Target, small ribosomal subunit protein bS20 from an Acidobacteriota bacterium: MATHKSAIKQNRQDTKRRLANRRHKTRVRTAVRATRAAIAAGDAEKAAGLMGPTISLLDRASKTSALHDNTVGRTKSRLQRAYNKLASK

Starting nanobody, numbered sequentially along its chain: QVQLQESGGGLVQAGGSLRLSCAASGITYDIEYMAWYRQTPGKQRERIAIIYDDGLTFYVDSVKGRFTISRDDAKNTMYLQMNSLIPEDTAVYYCNLVLDLGSSSEDFWGRGTQVTVSS

Predicted structure:
């Protein structure tokens, strides 16, 4: 069974994990919002530059379990469709 | 069947305010975003404000600081508060709704409401 020291160490590791996930979610949210802003403004060149890095952050968030696979998939699909619509103008 | 009903348009003096509403019904898919467009005769329809499902908003420069888009998710209703109106804001205003169908999306449009700003 866990000792007092083992319980304290596990609590610290759980806290680190929760903080890391929150930071990653924030980084993803910021990137998604910047990409959406470029698309909404009709700035195809800026949007094109943001798509790659933003997709990479979303894929990493799925790998690290900071975001669920379904959430990542939905967000990627929505961004790609919006970008394709802008780029085909 | 998805239906969009705009209301709140009309005639207003320059410097005045109007609040447009767009009530949405028959929605069976997730809303990706809602937007307001406006159109004057002989010109293409212009998107002036957009609100995403997470509350993120964007405005074109000509209305930024004067117009505010908002939504009430419980009522599936979107609003456009228009302050400090000028004659150049005269147009037919259209509600736009975009639904996420999974691998695709679908646009829906209201019939429009006339806003006329007199000098």
């Amino acid at each position: 069974m866990a000792t007092h020291k083992s319980a304290i160490k596990q609590n610290r590791q759980d806290t680190k994990r929760r903080l890391a996930n929150r930071r990653h979610k924030t980084r993803v949210r910021t990137a998604v919002r910047a990409t959406r802003a470029a698309i909404a403004a009709g700035d195809a060149e800026k949007a094109a530059g943001l798509m790659g890095p933003t997709i990479s952050l979303l894929d990493r968030a799925s790998k690290t379990s900071a975001l669920h696979d379904n959430t990542v998939g939905r967000t990627k699909s929505r961004l790609q469709r919006a970008y394709n619509k802008l780029a085909s103008k | 069947q998805v239906q969009l009903q705009e209301s709140g348009g009309g005639l207003v003096q320059a410097g005045g305010s109007l609040r447009l509403s767009c009530a949405a019904s028959g929605i069976t898919y997730d809303i990706e975003y809602m937007a307001w467009y406006r159109q004057t005769p002989g010109k293409q329809r212009e998107r002036i404000a957009i609100i995403y499902d997470d509350g993120l908003t964007f405005y074109v420069d000509s209305v930024k600081g004067r117009f505010t888009i908002s939504r009430d998710d419980a009522k599936n209703t979107m609003y456009l508060q228009m302050n400090s109106l000028i004659p150049e804001d005269t147009a037919v205003y259209y509600c736009n709704l975009v639904l996420d169908l999974g691998s695709s999306s679908e646009d829906f449009w209201g019939r429009g409401t006339q806003v006329t700003v007199s000098s």

All structures, gains and losses here are computed rather than measured.

## Round 1: F58L+S104N

The binder's Phe58 (CDR2) rests on target Ala37 and Ala40, while its Ser104 (CDR3) grazes target Arg81. My read on this pair: a large gain in predicted affinity. It becomes the reference.

Leu58 lies against target Arg36 and Ala37, and Asn104 remains marginal. The binder's Thr57 backbone gains a hydrogen bond to target Arg33, while framework Arg47 loses its bond to the target's Ala40 backbone. The smaller leucine may let CDR2 settle differently, but neither mutation is tested alone.

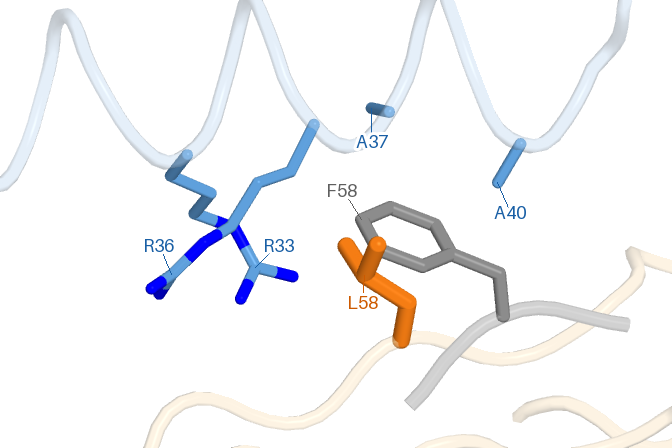
F58L near target Arg36, Ala37 and Ala40, with the old side chain gray, the new one orange and target residues blue. Throughout, dashed lines are the polar contacts of just the one model drawn; the text follows the consensus of the predictions, so the two can differ.

## Round 2: L56D+L58Y

In CDR2, Leu56 contacts target Arg33 and Arg36, and Leu58 contacts target Arg36 and Ala37. The predicted effect on binding, judged against the reference, is a large reduction.

No reliable pose emerges, so contacts cannot explain the loss.

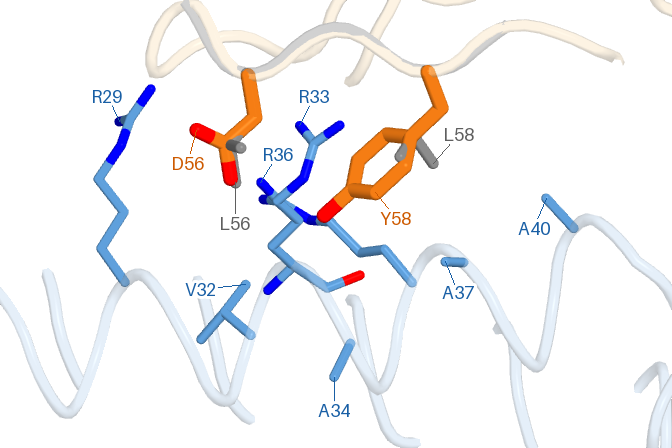
L56D+L58Y overlaid on the reference pose, near target Arg33, Arg36, Ala37 and Ala40.

## Round 3: L56D

Only binder Leu56 changes, where it lies against target Arg33 and Arg36. If the binder takes on L56D, its engagement is expected to be severely impaired.

Its placement is uncertain. In this background, a complementary charge apparently cannot replace leucine's packing.

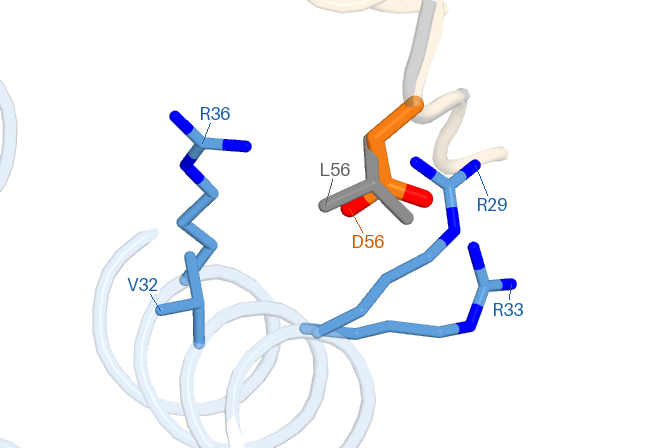
L56D overlaid on the reference pose, near target Arg33 and Arg36.

## Round 4: D100S+S105D

In CDR3, Asp100 forms salt bridges with target Arg78 and Arg81, and Ser105 leans on that same Arg81. My read: a large loss in predicted affinity.

There is no dependable pose. Removing Asp100's charge is a plausible cause, though S105D may contribute.

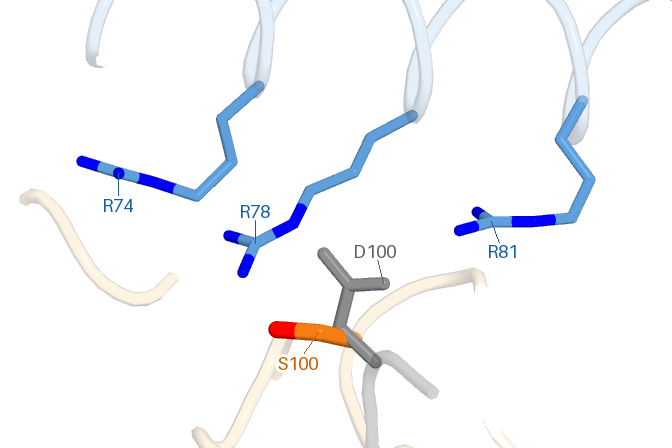
D100S overlaid on the reference pose, near target Arg78 and Arg81.

## Round 5: D53S

Binder Asp53 (CDR2) makes a salt bridge with target Arg78. Against the reference, the computed effect on binding is a steep reduction.

The complex cannot be modelled with confidence. Neutral serine presumably cannot stand in for the carboxylate.

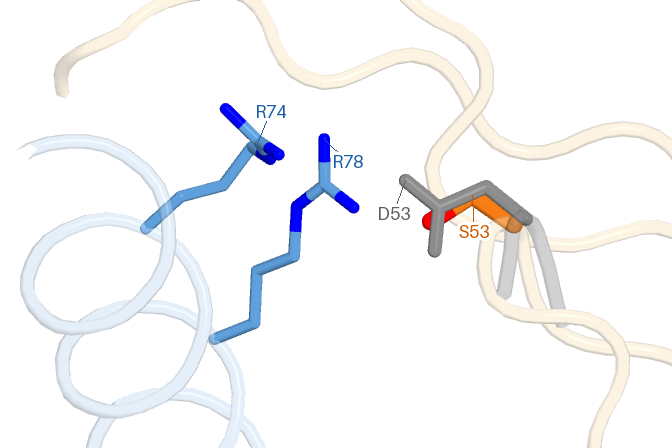
D53S overlaid on the reference pose, near target Arg74 and Arg78.

## Round 6: L58Y+S103R

Binder Leu58 sits against target Arg36 and Ala37, and Ser103 (CDR3) brushes target Arg81. With these mutations, engagement is predicted to be impaired.

Tyr58 covers target Ala37 and Ala40, Arg103 stays peripheral, and binder Thr57 loses its hydrogen bond to target Arg33. That loss may contribute to the decline.

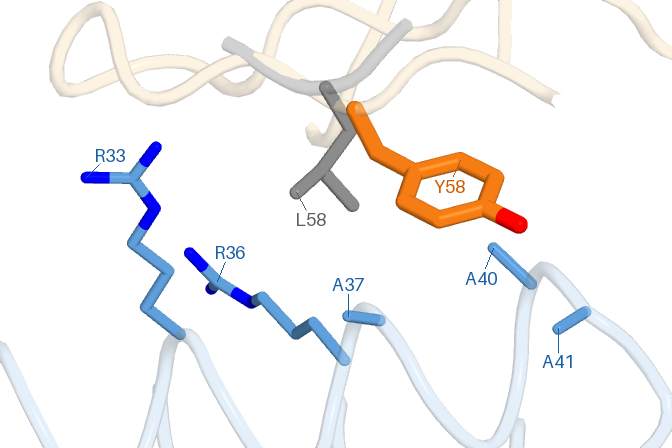
L58Y near target Arg33, Arg36, Ala37 and Ala40.

## Round 7: E32W+L58E

Binder Glu32 (CDR1) lies against target Arg78 and pairs with Arg81, while binder Leu58 touches target Arg36 and Ala37. I read this as a large drop in modelled affinity.

The pose is unresolved. Losing a salt bridge could hurt, as could placing a charge beside alanine.

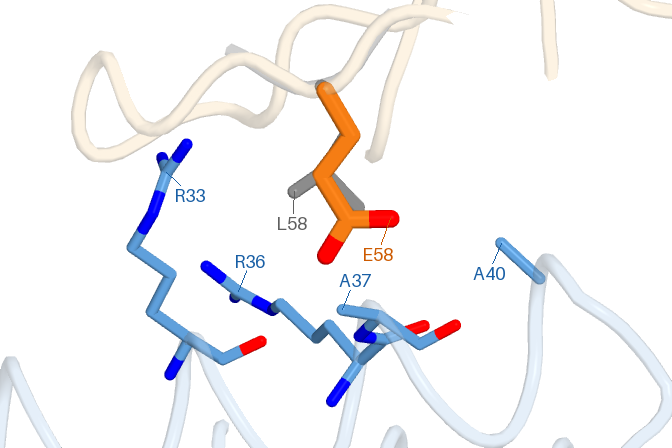
L58E overlaid on the reference pose, near target Arg36 and Ala37.

## Round 8: N104G+D107E

In CDR3, Asn104 skims target Arg81. Binder Asp107, paired with target Lys85 at the start, has no stable partner in the reference. The predicted effect on binding is a large reduction.

No trustworthy pose results, and the sparse reference contacts do not explain why.

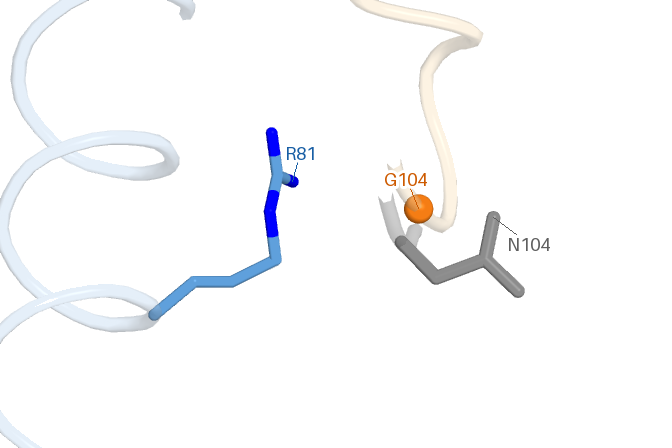
N104G near target Arg81.

## Round 9: Y29G+L56D+L58Y

Tyr29 (CDR1) makes no lasting target contact, while binder Leu56 and Leu58 together cover target Arg33, Arg36 and Ala37. If the binder takes on all three mutations, its engagement is expected to be greatly impaired.

As in round 2, the binder cannot be placed reliably, so Y29G does not rescue the CDR2 pair.

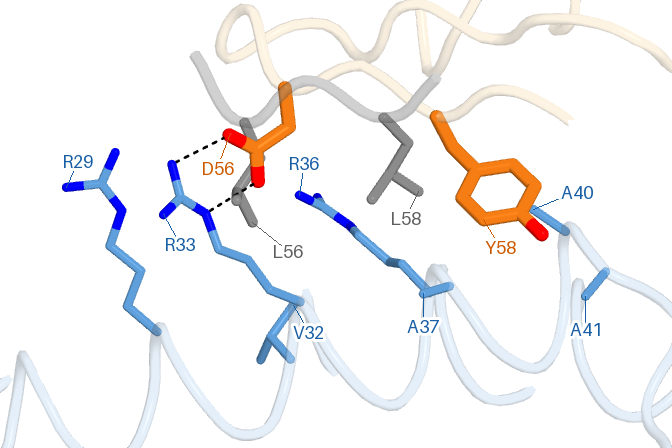
L56D+L58Y near target Arg33, Arg36, Ala37 and Ala40.

## Round 10: L56D+L58Y+S103R

The same binder leucines, over target Arg33, Arg36 and Ala37, change alongside Ser103, which grazes target Arg81. My read: a gain in predicted affinity. This becomes the reference.

Asp56 forms salt bridges with target Arg33 and Arg36, and Tyr58 covers target Ala37 and Ala40. Binder Arg47 regains its hydrogen bond to target Ala40, while binder Thr57 loses its bond to target Arg33.

The mutations appear interdependent, since predicted binding falls without S103R (round 2) or without L56D (round 6). Arg103 only brushes target Arg81, so contacts leave its role unexplained.

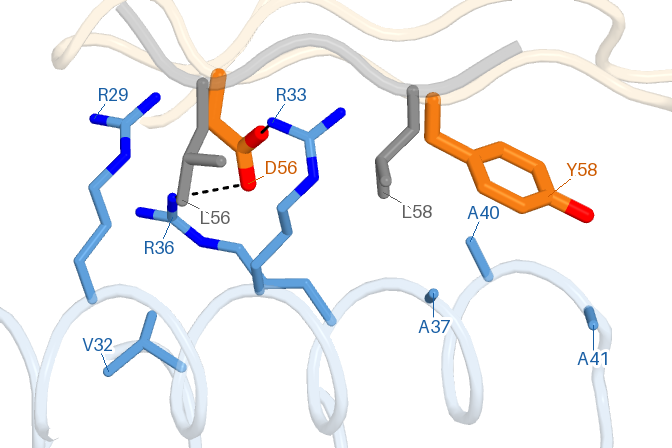
L56D+L58Y among target Arg33, Arg36, Ala37 and Ala40.

## Round 11: Y52D+D56Q

In CDR2, Tyr52 rests on target Arg36, and Asp56 pairs with target Arg33 and Arg36. Judged against the new reference, the computed effect on binding is a large reduction.

No clear pose forms. Lost aromatic packing, lost salt bridges or both may be responsible.

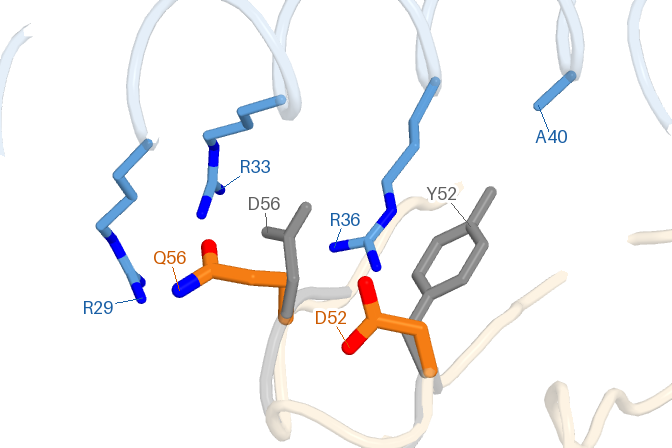
Y52D+D56Q overlaid on the reference pose, near target Arg33 and Arg36.

## Round 12: D56S

Binder Asp56, bridging target Arg33 and Arg36, changes alone. With serine there, engagement is expected to be severely impaired.

Ser56 scarcely reaches either arginine, suggesting that the carboxylate matters in this background, despite its predicted cost in round 3.

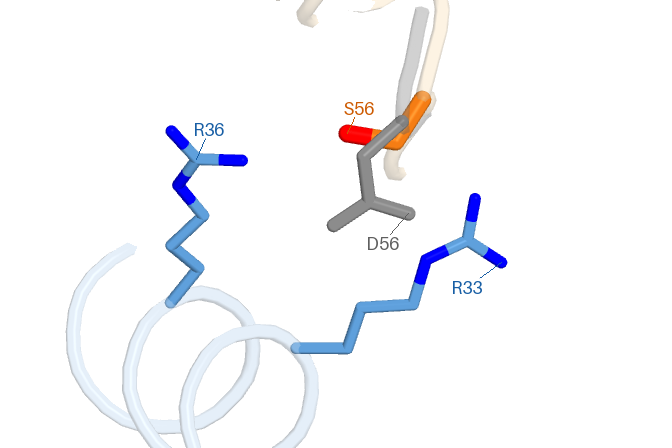
D56S near target Arg33 and Arg36.

## Round 13: G102P+S105M

In CDR3, Gly102's backbone hydrogen-bonds to target Arg81, and Ser105 lightly touches target Arg81 and Lys85. My read: a large loss in computed affinity.

The binding geometry is uncertain. Proline restricts the backbone and may distort the loop, but methionine's share is unknown.

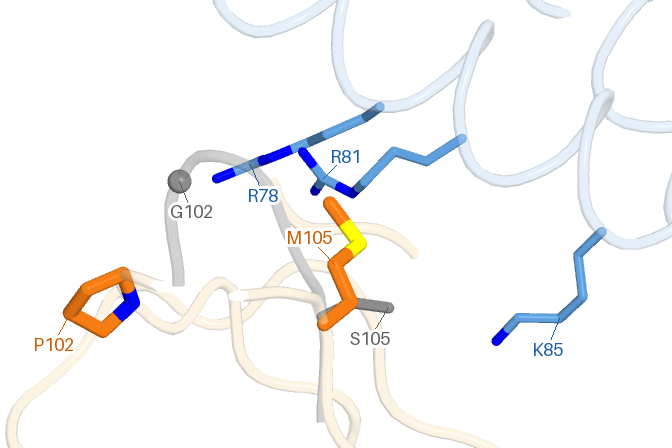
G102P+S105M overlaid on the reference pose, near target Arg78, Arg81 and Lys85.

## Round 14: I31G+S105P

Ile31 (CDR1) just reaches target Arg78, and binder Ser105 skims target Arg81 and Lys85. The predicted effect on binding is a steep reduction.

No convincing pose appears. With such light contacts at stake, altered loop shape is a possible cause.

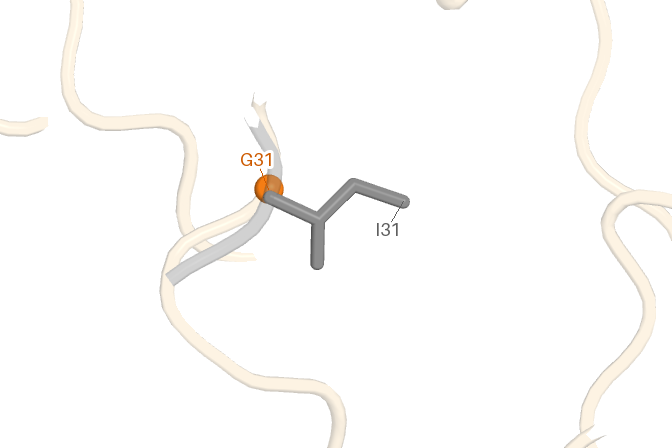
I31G overlaid on the reference pose, with no target residue close enough to draw.

## Round 15: G102K

Binder Gly102 holds target Arg81 through a backbone hydrogen bond. If the binder takes on G102K, its engagement is predicted to be enhanced. The mutation joins the reference.

Lys102 keeps that bond and adds no contact, so the interface does not explain the gain. Replacing flexible glycine may steady the loop.

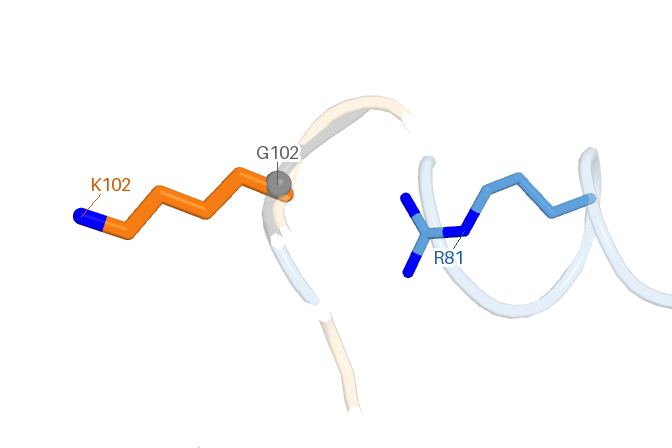
G102K near target Arg81.

## Round 16: E32R+D53L+D100E

Binder Glu32 pairs with target Arg81, binder Asp53 with target Arg78, and binder Asp100 with both. My read: a large loss in predicted affinity.

The binder adopts a different pose, with Arg32 on target Ala37, Glu100 paired with target Arg33, and Leu53 lacking a stable partner. Disrupting the acidic cluster probably removes the original anchor, though no single mutation can be blamed.

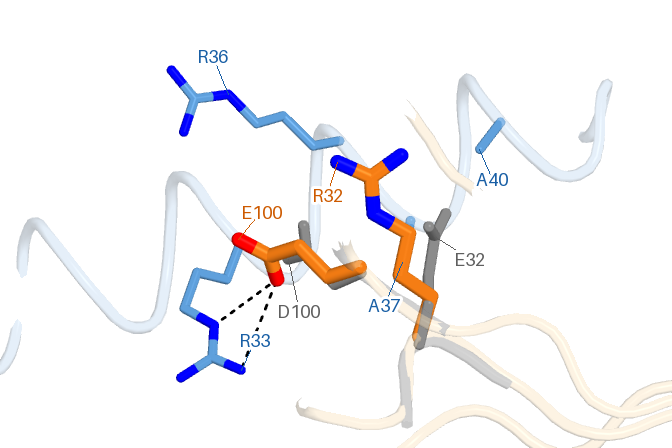
E32R+D100E with the old binder overlaid on the new pose, near target Arg33, Arg36, Ala37 and Ala40.

## The resulting design

The best design comes from round 15 and carries L56D+F58Y+G102K+S103R+S104N relative to the start. Its predicted binding is far better than the starting nanobody's, and its interface is modelled with moderate confidence.

Final sequence: QVQLQESGGGLVQAGGSLRLSCAASGITYDIEYMAWYRQTPGKQRERIAIIYDDGDTYYVDSVKGRFTISRDDAKNTMYLQMNSLIPEDTAVYYCNLVLDLKRNSEDFWGRGTQVTVSS

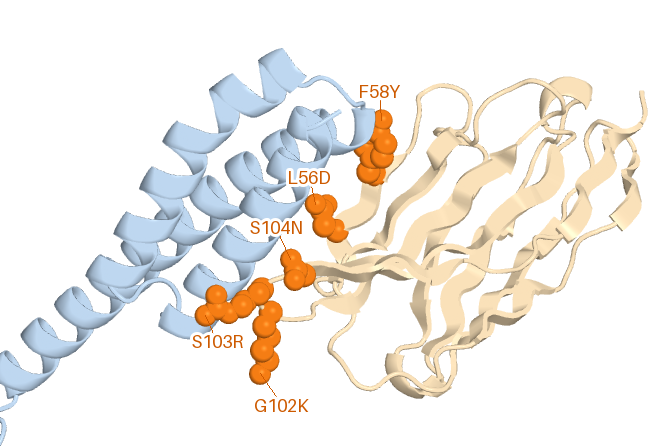
The final complex, with the target pale blue, the binder pale orange and side chains that differ from the start as orange spheres.

The predictions favor acidic binder residues facing the target's basic helices. Binder Glu32, Asp53 and Asp100 engage target Arg78 and Arg81, with only Asp53 tested alone. Binder Asp54 and Asp56 meet the target's Arg33 and Arg36 patch, and binder Asp107 reaches target Lys85. Asp56 improves on leucine only in the company of Tyr58 and Arg103.

Packing comes from aromatic rings, binder Tyr52 on target Arg36 and binder Tyr58 on target Ala37 and Ala40, although leucine also serves at 58 alongside Leu56. Hydrogen bonds from binder Arg47 and the backbones of Thr57 and Lys102 complete the interface, with lysine favored over glycine at 102.

The predictions argue against neutralizing or reversing the acids that face the arginines, and against combinations that put glycine or proline into CDR1 or CDR3. They also show that a new acid beside an arginine is not enough by itself, because its value depends on the rest of the binder.